The target, a bacterial NUDIX hydrolase: MRFCPKCGHQVTMEIPSGDNRERAVCHNCDFIDYDNPRLITGTLPIYDGKILLCKRNIEPRLGYWTLPAGFMENGETTAEGALRETLEETGATAVTTAPYCLISIPRINQVHLFYLASLPQPNFHATEESSEVALFELKDIPWDEIAFSSVAKALAYYVEDSKTGHFPFHEDLITFNSVGK

The starting binder, a nanobody: EVQLVESGGGLVQPGGSLTLSCAASGFDDDAFRQAWYRQAPGKKRELVAGIVFAIFTYYMDSVKGRFTISRDNAKNSVYLQMNSLRAEDTAVYYCATNEMFFDERSESDGNLRLWGQGTLVTVSS

Modelled complex:
Amino acid sequence: MRFCPKCGHQVTMEIPSGDNRERAVCHNCDFIDYDNPRLITGTLPIYDGKILLCKRNIEPRLGYWTLPAGFMENGETTAEGALRETLEETGATAVTTAPYCLISIPRINQVHLFYLASLPQPNFHATEESSEVALFELKDIPWDEIAFSSVAKALAYYVEDSKTGHFPFHEDLITFNSVGK
Amino acid sequence: EVQLVESGGGLVQPGGSLTLSCAASGFDDDAFRQAWYRQAPGKKRELVAGIVFAIFTYYMDSVKGRFTISRDNAKNSVYLQMNSLRAEDTAVYYCATNEMFFDERSESDGNLRLWGQGTLVTVSS
Repeated sequence: MRFCPKCGHQVTMEIPSGDNRERAVCHNCDFIDYDNPRLITGTLPIYDGKILLCKRNIEPRLGYWTLPAGFMENGETTAEGALRETLEETGATAVTTAPYCLISIPRINQVHLFYLASLPQPNFHATEESSEVALFELKDIPWDEIAFSSVAKALAYYVEDSKTGHFPFHEDLITFNSVGK
Repeated sequence: EVQLVESGGGLVQPGGSLTLSCAASGFDDDAFRQAWYRQAPGKKRELVAGIVFAIFTYYMDSVKGRFTISRDNAKNSVYLQMNSLRAEDTAVYYCATNEMFFDERSESDGNLRLWGQGTLVTVSS
């Protein structure tokens, strides 16, 4: 961002008075862009012991499998956002049962929240964003083709928790030690 | 950059054991997935075992109970303990990992599966 969204003048990166972080500041209209982390919400939907996955029909990671999820919108709860993204990406109407994985990803300024959810009916279909939507046995999860690290982590917790039938809430962190290139 | 260095291959008799090692550099211990593959002459490369975030391990059916994948985060290394080796386990074994990929807006670099050079395991009397 190089320009103020309020007035169109250039912004500078500086620490505003009374703040402790650099922000984009407009000295023409005094706008400050706080640029806070964004929340992604989604579900881990289960039918008859199988996980519903969707195959991406958009970049990045075209053709890779993921859980239905997307950015939370203003005016909705986290569960509402998770269910909306599930319907949009898979056609499925799911019912949330519990928040399951909360994963902080500081490097990209995001938080990912996945709910355990059940499908009352196995009604789902391909969508504009998902070229395939399918139920997977736990042993058949396509680990080589999972699109995102947070999805892989949520799936791994679920498969491991399934061994005991105990599904606690998981709070976790994804970091990477980038070589800085 | 991420680098993978395999070691531990060699010649072993049927029923014997070997430990393969894969030392990794350039990524942290939260790497998405690490796996061992193998390729016998004239065959396609096949998955042998994988470990996801040190949370979950999985194996091809023919090695379950004989092979164990593990990770040492302090050494940033992945191991494959191979016991009760059989002639059909003869292959070049490869370590593989995916770099982290976080969201729909991530840049495309770092999404590739990375391979080591391979280490030969020969099971023969």

Residues are numbered sequentially along each chain, not by an antibody scheme. All structures and binding effects described here come from computation rather than measurement.

The site has two adjoining parts. The binder's CDR2 lies against target W143 and a helix bearing A152, K153, A156 and V159. Its CDR3 reaches a patch formed by target P60, R61 and F148, and a hydrophobic surface around I105, I108 and F176. Target D144 offers a negative charge, initially paired with binder R33.

## Variant 1: A31E

Binder A31, in CDR1, has no steady contact with the target. Adding A31E should make binding tighter than in the starting design, and this variant becomes the current lead.

The glutamate finds no steady partner either. The pose shifts, and binder R33 gives up its salt bridge to target D144 and moves toward A152 and R61. These contacts do not explain the gain.

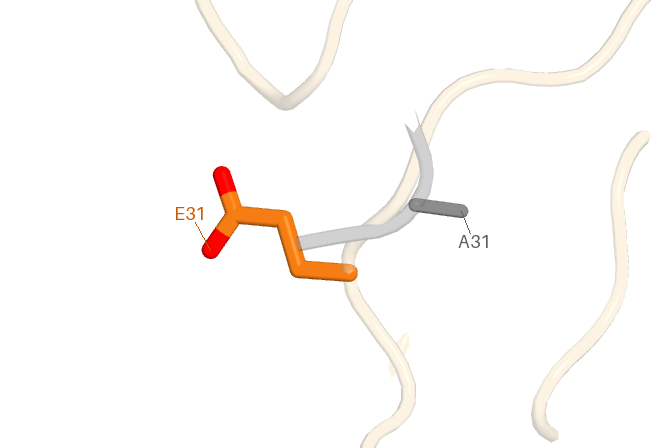
The A31E swap, with the old side chain gray and the new one orange; target residues, blue in other close-ups, are too distant to appear. The close-ups each come from a single predicted structure, whose polar contacts are dashed; the description keeps to bonds found in a majority of the models.

## Variant 2: F56L and F102L

Binder F56, in CDR2, rests on target W143, A156, V159 and E160. Binder F102, in CDR3, touches target I40, H112 and F148, and its backbone bonds to Q110. The two swaps are expected to strengthen the complex, and both are kept.

L56 retains all but the E160 contact. In a shifted pose, L102 settles against target I105, I108 and F176, and binder R33 recovers its salt bridge. Leucine may fit these hydrophobic surfaces more easily than a rigid ring, though neither swap is tested alone.

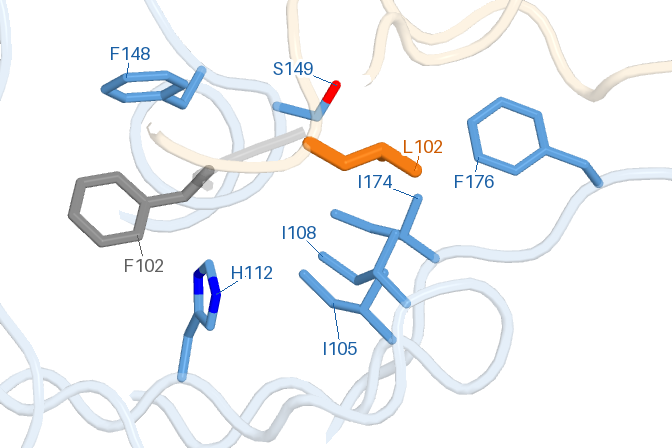
F102L among target I105, I108, H112, F148 and F176.

## Variant 3: D28S, M100W and E107W

Binder D28, in CDR1, grazes target N177. In CDR3, M100 lies against target F148, S149 and A152, while E107 brushes I108. When these swaps are modeled, the complex is destabilized, so the current lead stands.

S28 has no steady contact. W100 adds a hydrogen bond to the backbone of target I146, and W107 leans on target R107 and I108, but binder D103 and R105 lose their contacts with target Q110 and F71. The bulky rings may displace the rest of the loop.

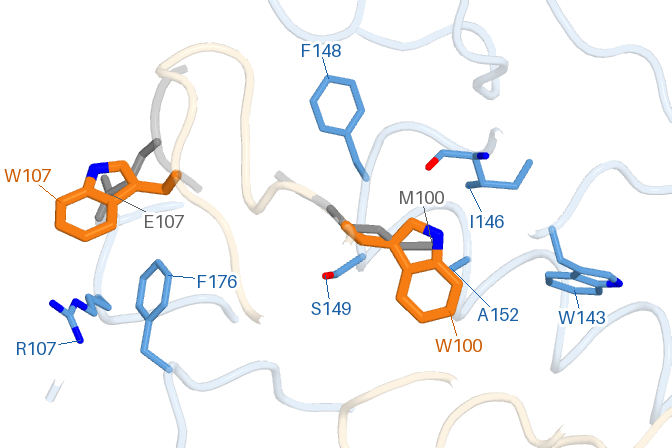
M100W and E107W with target R107, I146, F148, S149 and A152.

## Variant 4: D29E, L56F and R105M

Binder D29, in CDR1, touches target F176, and binder L56 sits on the W143 patch. In CDR3, R105 meets target F71, close to the like charge of R38. These swaps are predicted to render the binder far less potent at binding than the current lead, and are dropped.

E29 loses its contact, F56 regains target E160, and M105 keeps F71 without the repulsion. The salt bridge from binder R33 to target D144 also breaks. The lost contacts may outweigh the relief of charge, but no single swap can be blamed.

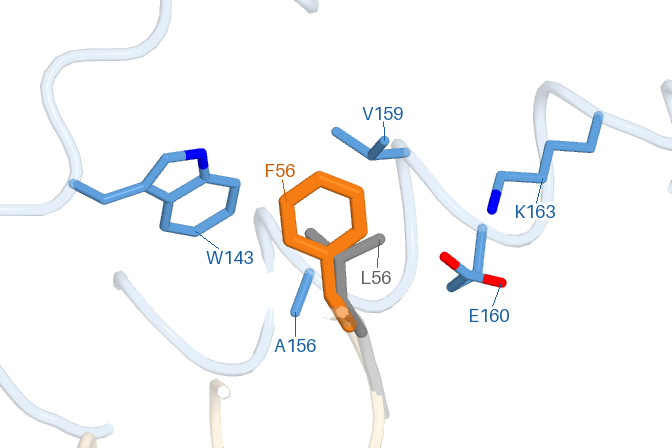
L56F beside target W143, A156, V159 and E160.

## Variant 5: D28T

Binder D28 makes only glancing contact with target N177. With D28T, the binder is computed to perform like the current lead, which stays.

Threonine just reaches target N177 and S178. So marginal a position seems to have little need of a charge.

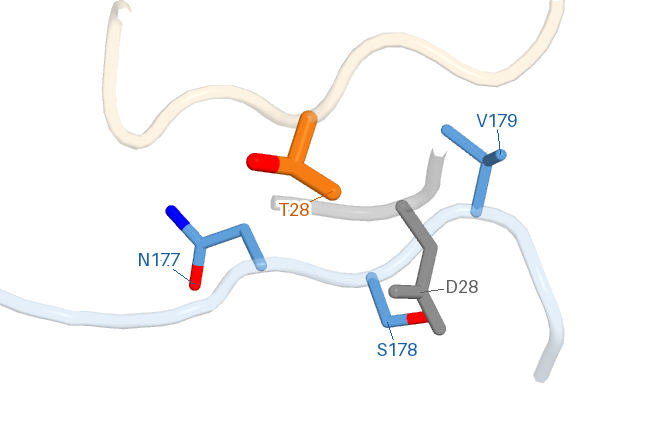
D28T near target N177, S178 and V179.

## Variant 6: D30N, F101L and E104D

Binder D30, in CDR1, has no steady partner. In CDR3, F101 covers target P60, R61 and F148 and pairs its backbone with those of A147 and S149. Binder E104 touches target F148 and forms a salt bridge with R56, but lies near the acidic E89. Carrying these swaps, the modeled complex appears more stable, and the variant becomes the current lead.

L101 preserves the phenylalanine's contacts, so a ring seems unnecessary there. The shorter D104 keeps target F148 while shedding both the salt bridge and the repulsion, possibly a favorable trade. N30 remains free, and binder R113 now meets target D144.

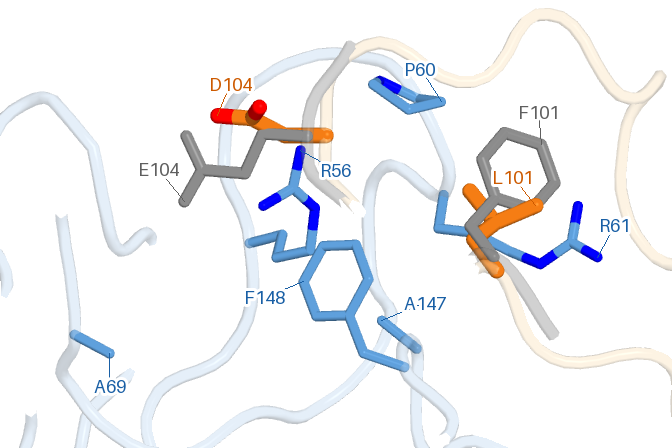
F101L and E104D with target R56, P60, R61, A147 and F148.

## Variant 7: D28T

In the current lead, binder D28 now rests against target N177. Adding D28T should make binding about the same, and the swap is not kept.

T28 only skims target S178, while binder D104 and R113 lose touch with target F148 and D144. Apparently these contacts contribute little here.

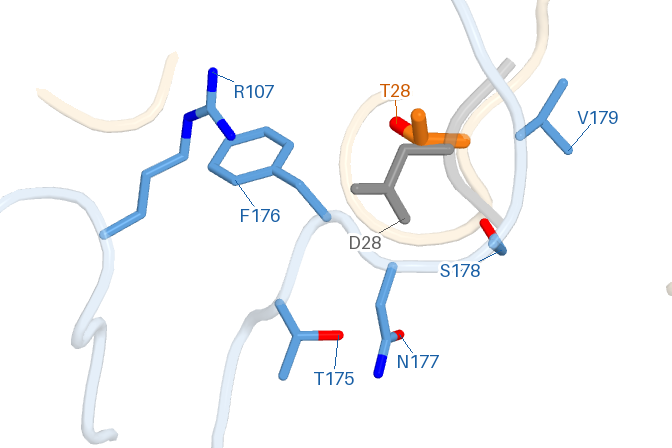
D28T alongside target T175, F176, N177 and S178.

## Variant 8: S106R

Binder S106, in CDR3, lightly touches target P60. S106R is expected to leave the strength of the complex essentially unchanged, so serine stays.

The arginine finds no steady partner. The pose shifts, and binder R33 exchanges target W143 and D144 for a hydrogen bond to the I146 backbone, so gains and losses may cancel.

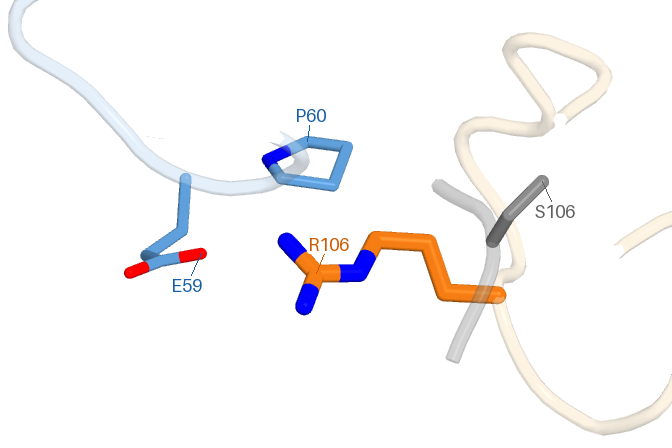
S106R near target E59 and P60.

## Variant 9: L101V and R113Y

Binder L101 occupies the target's P60, R61 and F148 patch, and R113, late in CDR3, touches target D144. When the pair of swaps is modeled, the complex loses stability, and the current lead is retained.

Y113 gains a hydrogen bond to target D144, but V101 loses P60 and the backbone bonds to A147 and S149. Valine, shorter and branched next to the backbone, probably suits this pairing poorly, although its effect is not isolated.

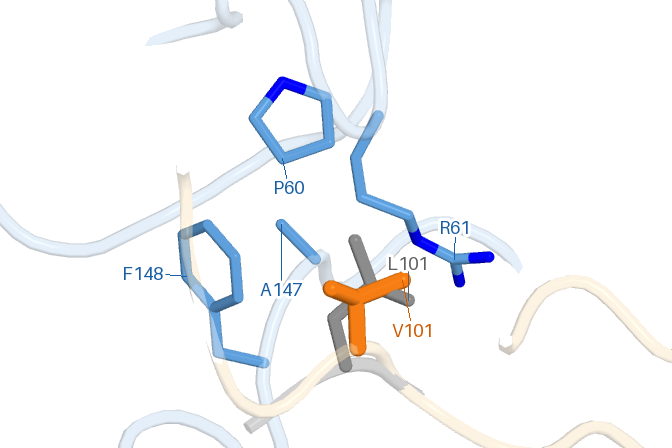
L101V with target P60, R61, A147 and F148.

## Variant 10: L102K

Binder L102 nestles against target I105, R107 and I108. L102K is predicted to render the binder less potent at binding, and leucine is kept.

The pose shifts, leaving lysine in faint contact with target R107 and F176. A positive charge is probably unwelcome on a hydrophobic surface bordered by arginine.

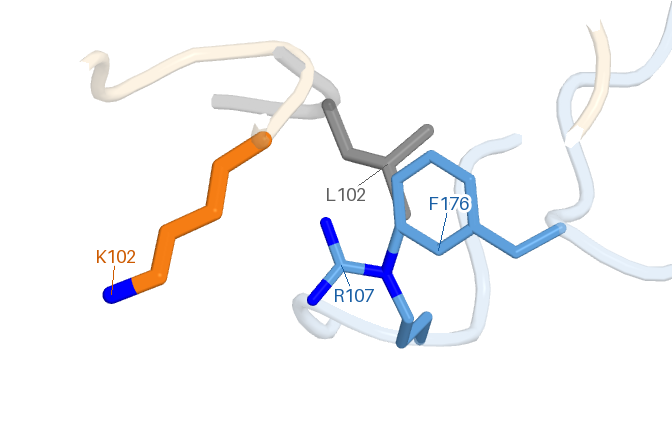
L102K near target R107 and F176, with the old binder laid onto the new pose.

## Variant 11: N111L

Binder N111, in CDR3, has no steady contact. Assessed with N111L, the binder matches the current lead in predicted binding, and the swap is set aside.

Leucine only grazes target V179, probably burying too little surface to matter.

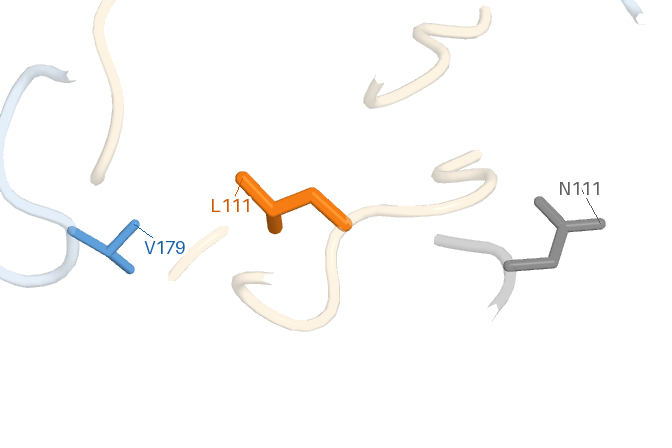
N111L near target V179, with the old binder superposed on the new pose.

## Variant 12: M100L

Binder M100 contacts target F148, S149 and A152. Carrying M100L, the computed complex appears about as stable as the current lead, which keeps its methionine.

Leucine holds the same partners and adds target I146. These similarly sized hydrophobic side chains seem interchangeable here.

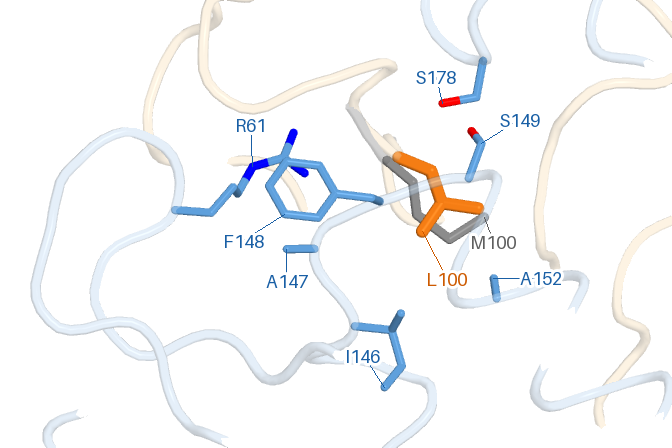
M100L among target I146, F148, S149 and A152.

## Variant 13: F27L, V52A and R105K

Binder F27, in CDR1, brushes target N177 and V179. In CDR2, V52 fits against target W143, A152 and A156, while binder R105 lies near target R38. Adding these swaps should weaken predicted binding, and none is carried forward.

L27 has no steady contact, A52 scarcely reaches target A156, and K105 retains the repulsion. Alanine plausibly leaves a gap beside target W143, though the other swaps may contribute.

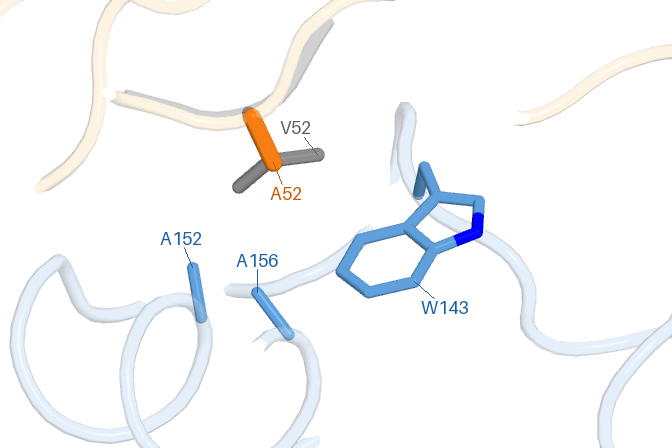
V52A facing target W143, A152 and A156.

## Variant 14: D28T, S106G and L112K

Binder D28 rests on target N177, binder S106 skims target P60, and L112, in CDR3, has no steady partner. Together the swaps are expected to strengthen the complex, and the variant becomes the current lead.

T28 lightly meets target N177 and K181, G106 still skims P60, and K112 stays free. Elsewhere, binder E31 gains a salt bridge to target K153, and binder V2 and Y37 reach target V179 and D144. The benefit may be indirect, perhaps through loop flexibility, since the swapped residues touch so little.

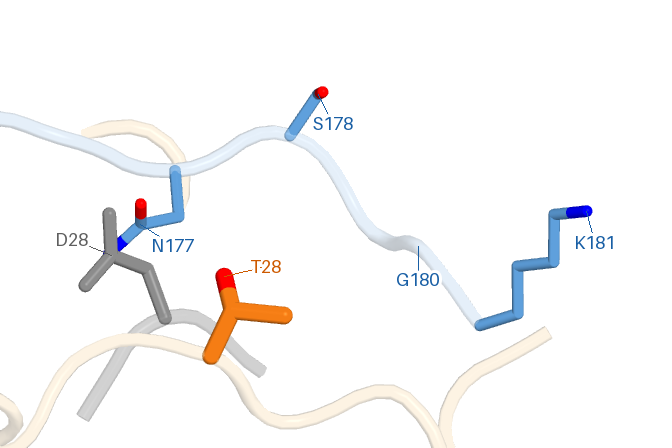
D28T near target N177, S178 and K181, with the old binder laid onto the new pose.

## Variant 15: D109V

Binder D109, in CDR3, forms a hydrogen bond with target S149. When D109V is modeled, the complex is destabilized, and the current lead stands.

Valine's side chain cannot make that bond and only brushes target R61. The pose shifts and binder E31 loses its salt bridge. In this setting, the new contacts apparently fail to repay the polar ones lost.

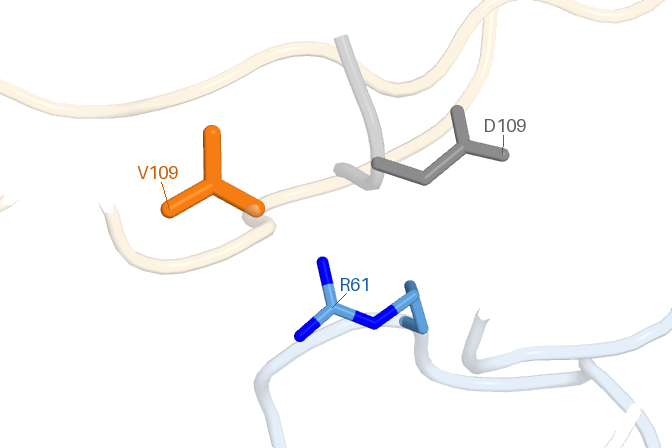
D109V near target R61, with the old binder superposed on the new pose.

## Variant 16: G110L

Binder G110, in CDR3, is in slight contact with target R107 and N177. G110L is predicted to leave the binder about equally potent at binding, so the current lead is unchanged.

In a shifted pose, leucine grazes target R61 and Y64. Binder E31 loses its salt bridge while the backbone of binder T57 bonds to target K163, part of what may be an even exchange.

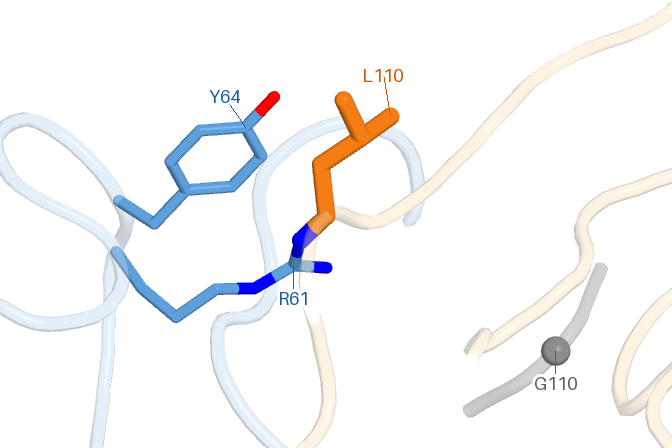
G110L near target R61 and Y64, with the old binder laid onto the new pose.

## Variant 17: D109V, G110L and R113K

Binder D109 bonds to target S149, G110 skims target R107 and N177, and R113 just reaches target D144. Carrying all three swaps, the modeled complex appears more stable than the current lead, and they are kept.

The pose shifts, and a different stretch of CDR3 takes over the site. V109 touches target I108 and F176 and pairs its backbone with S149. L110 covers target P60, R61 and F148, the patch earlier held by binder L101. K113 meets target D144 and forms a salt bridge with E145. Since D109V alone is unfavorable and G110L alone neutral, the swaps probably cooperate, although R113K is never tested separately.

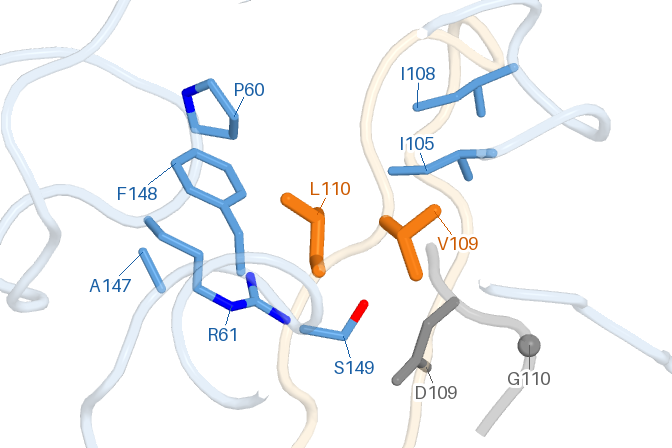
D109V and G110L with target P60, R61, I108, F148 and S149.

## The resulting design

Variant 17 is the best overall, with predicted binding far better than the start and a confidently modeled interface. It carries D28T, D30N, A31E, F56L, F101L, F102L, E104D, S106G, D109V, G110L, L112K and R113K.

Its sequence: EVQLVESGGGLVQPGGSLTLSCAASGFTDNEFRQAWYRQAPGKKRELVAGIVFAILTYYMDSVKGRFTISRDNAKNSVYLQMNSLRAEDTAVYYCATNEMLLDDRGESVLNKKLWGQGTLVTVSS

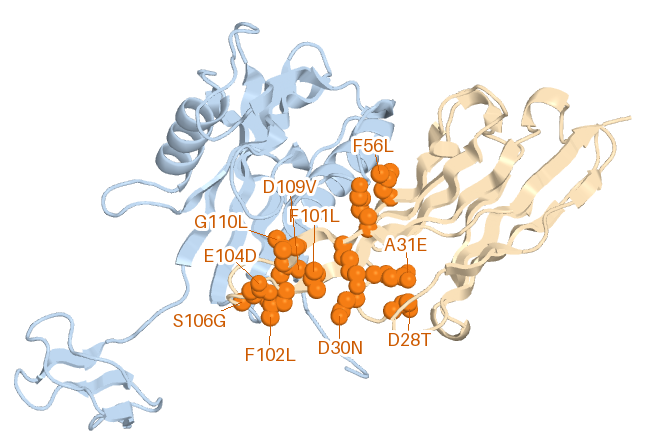
The whole final complex, with the target pale blue, the binder pale orange and side chains that differ from the start as orange spheres.

## What the target wants

The predictions favor hydrophobic cover for target W143 and the neighboring helix, supplied by binder V52, F53, I55, L56 and Y58. In CDR3 they favor medium-sized nonpolar side chains: M100, L102 and V109 around target F176, and a leucine on target P60, R61 and F148, whether from position 101 or, in the final arrangement, 110.

Polar contacts appear to hold this loop in register. Binder V109 and N111 pair with the backbone of target S149 and A147, N111 also bonds to the backbone of D144 and I146, and a lysine at 113 complements target E145. Binder positions 28 and 106 seem tolerant.

The predictions disfavor lysine at binder position 102, and valine at 109 without its accompanying swaps. Less certainly, because the swaps come in groups, they disfavor alanine at 52, valine at 101, tryptophans at 100 and 107, and the combination of D29E, L56F and R105M.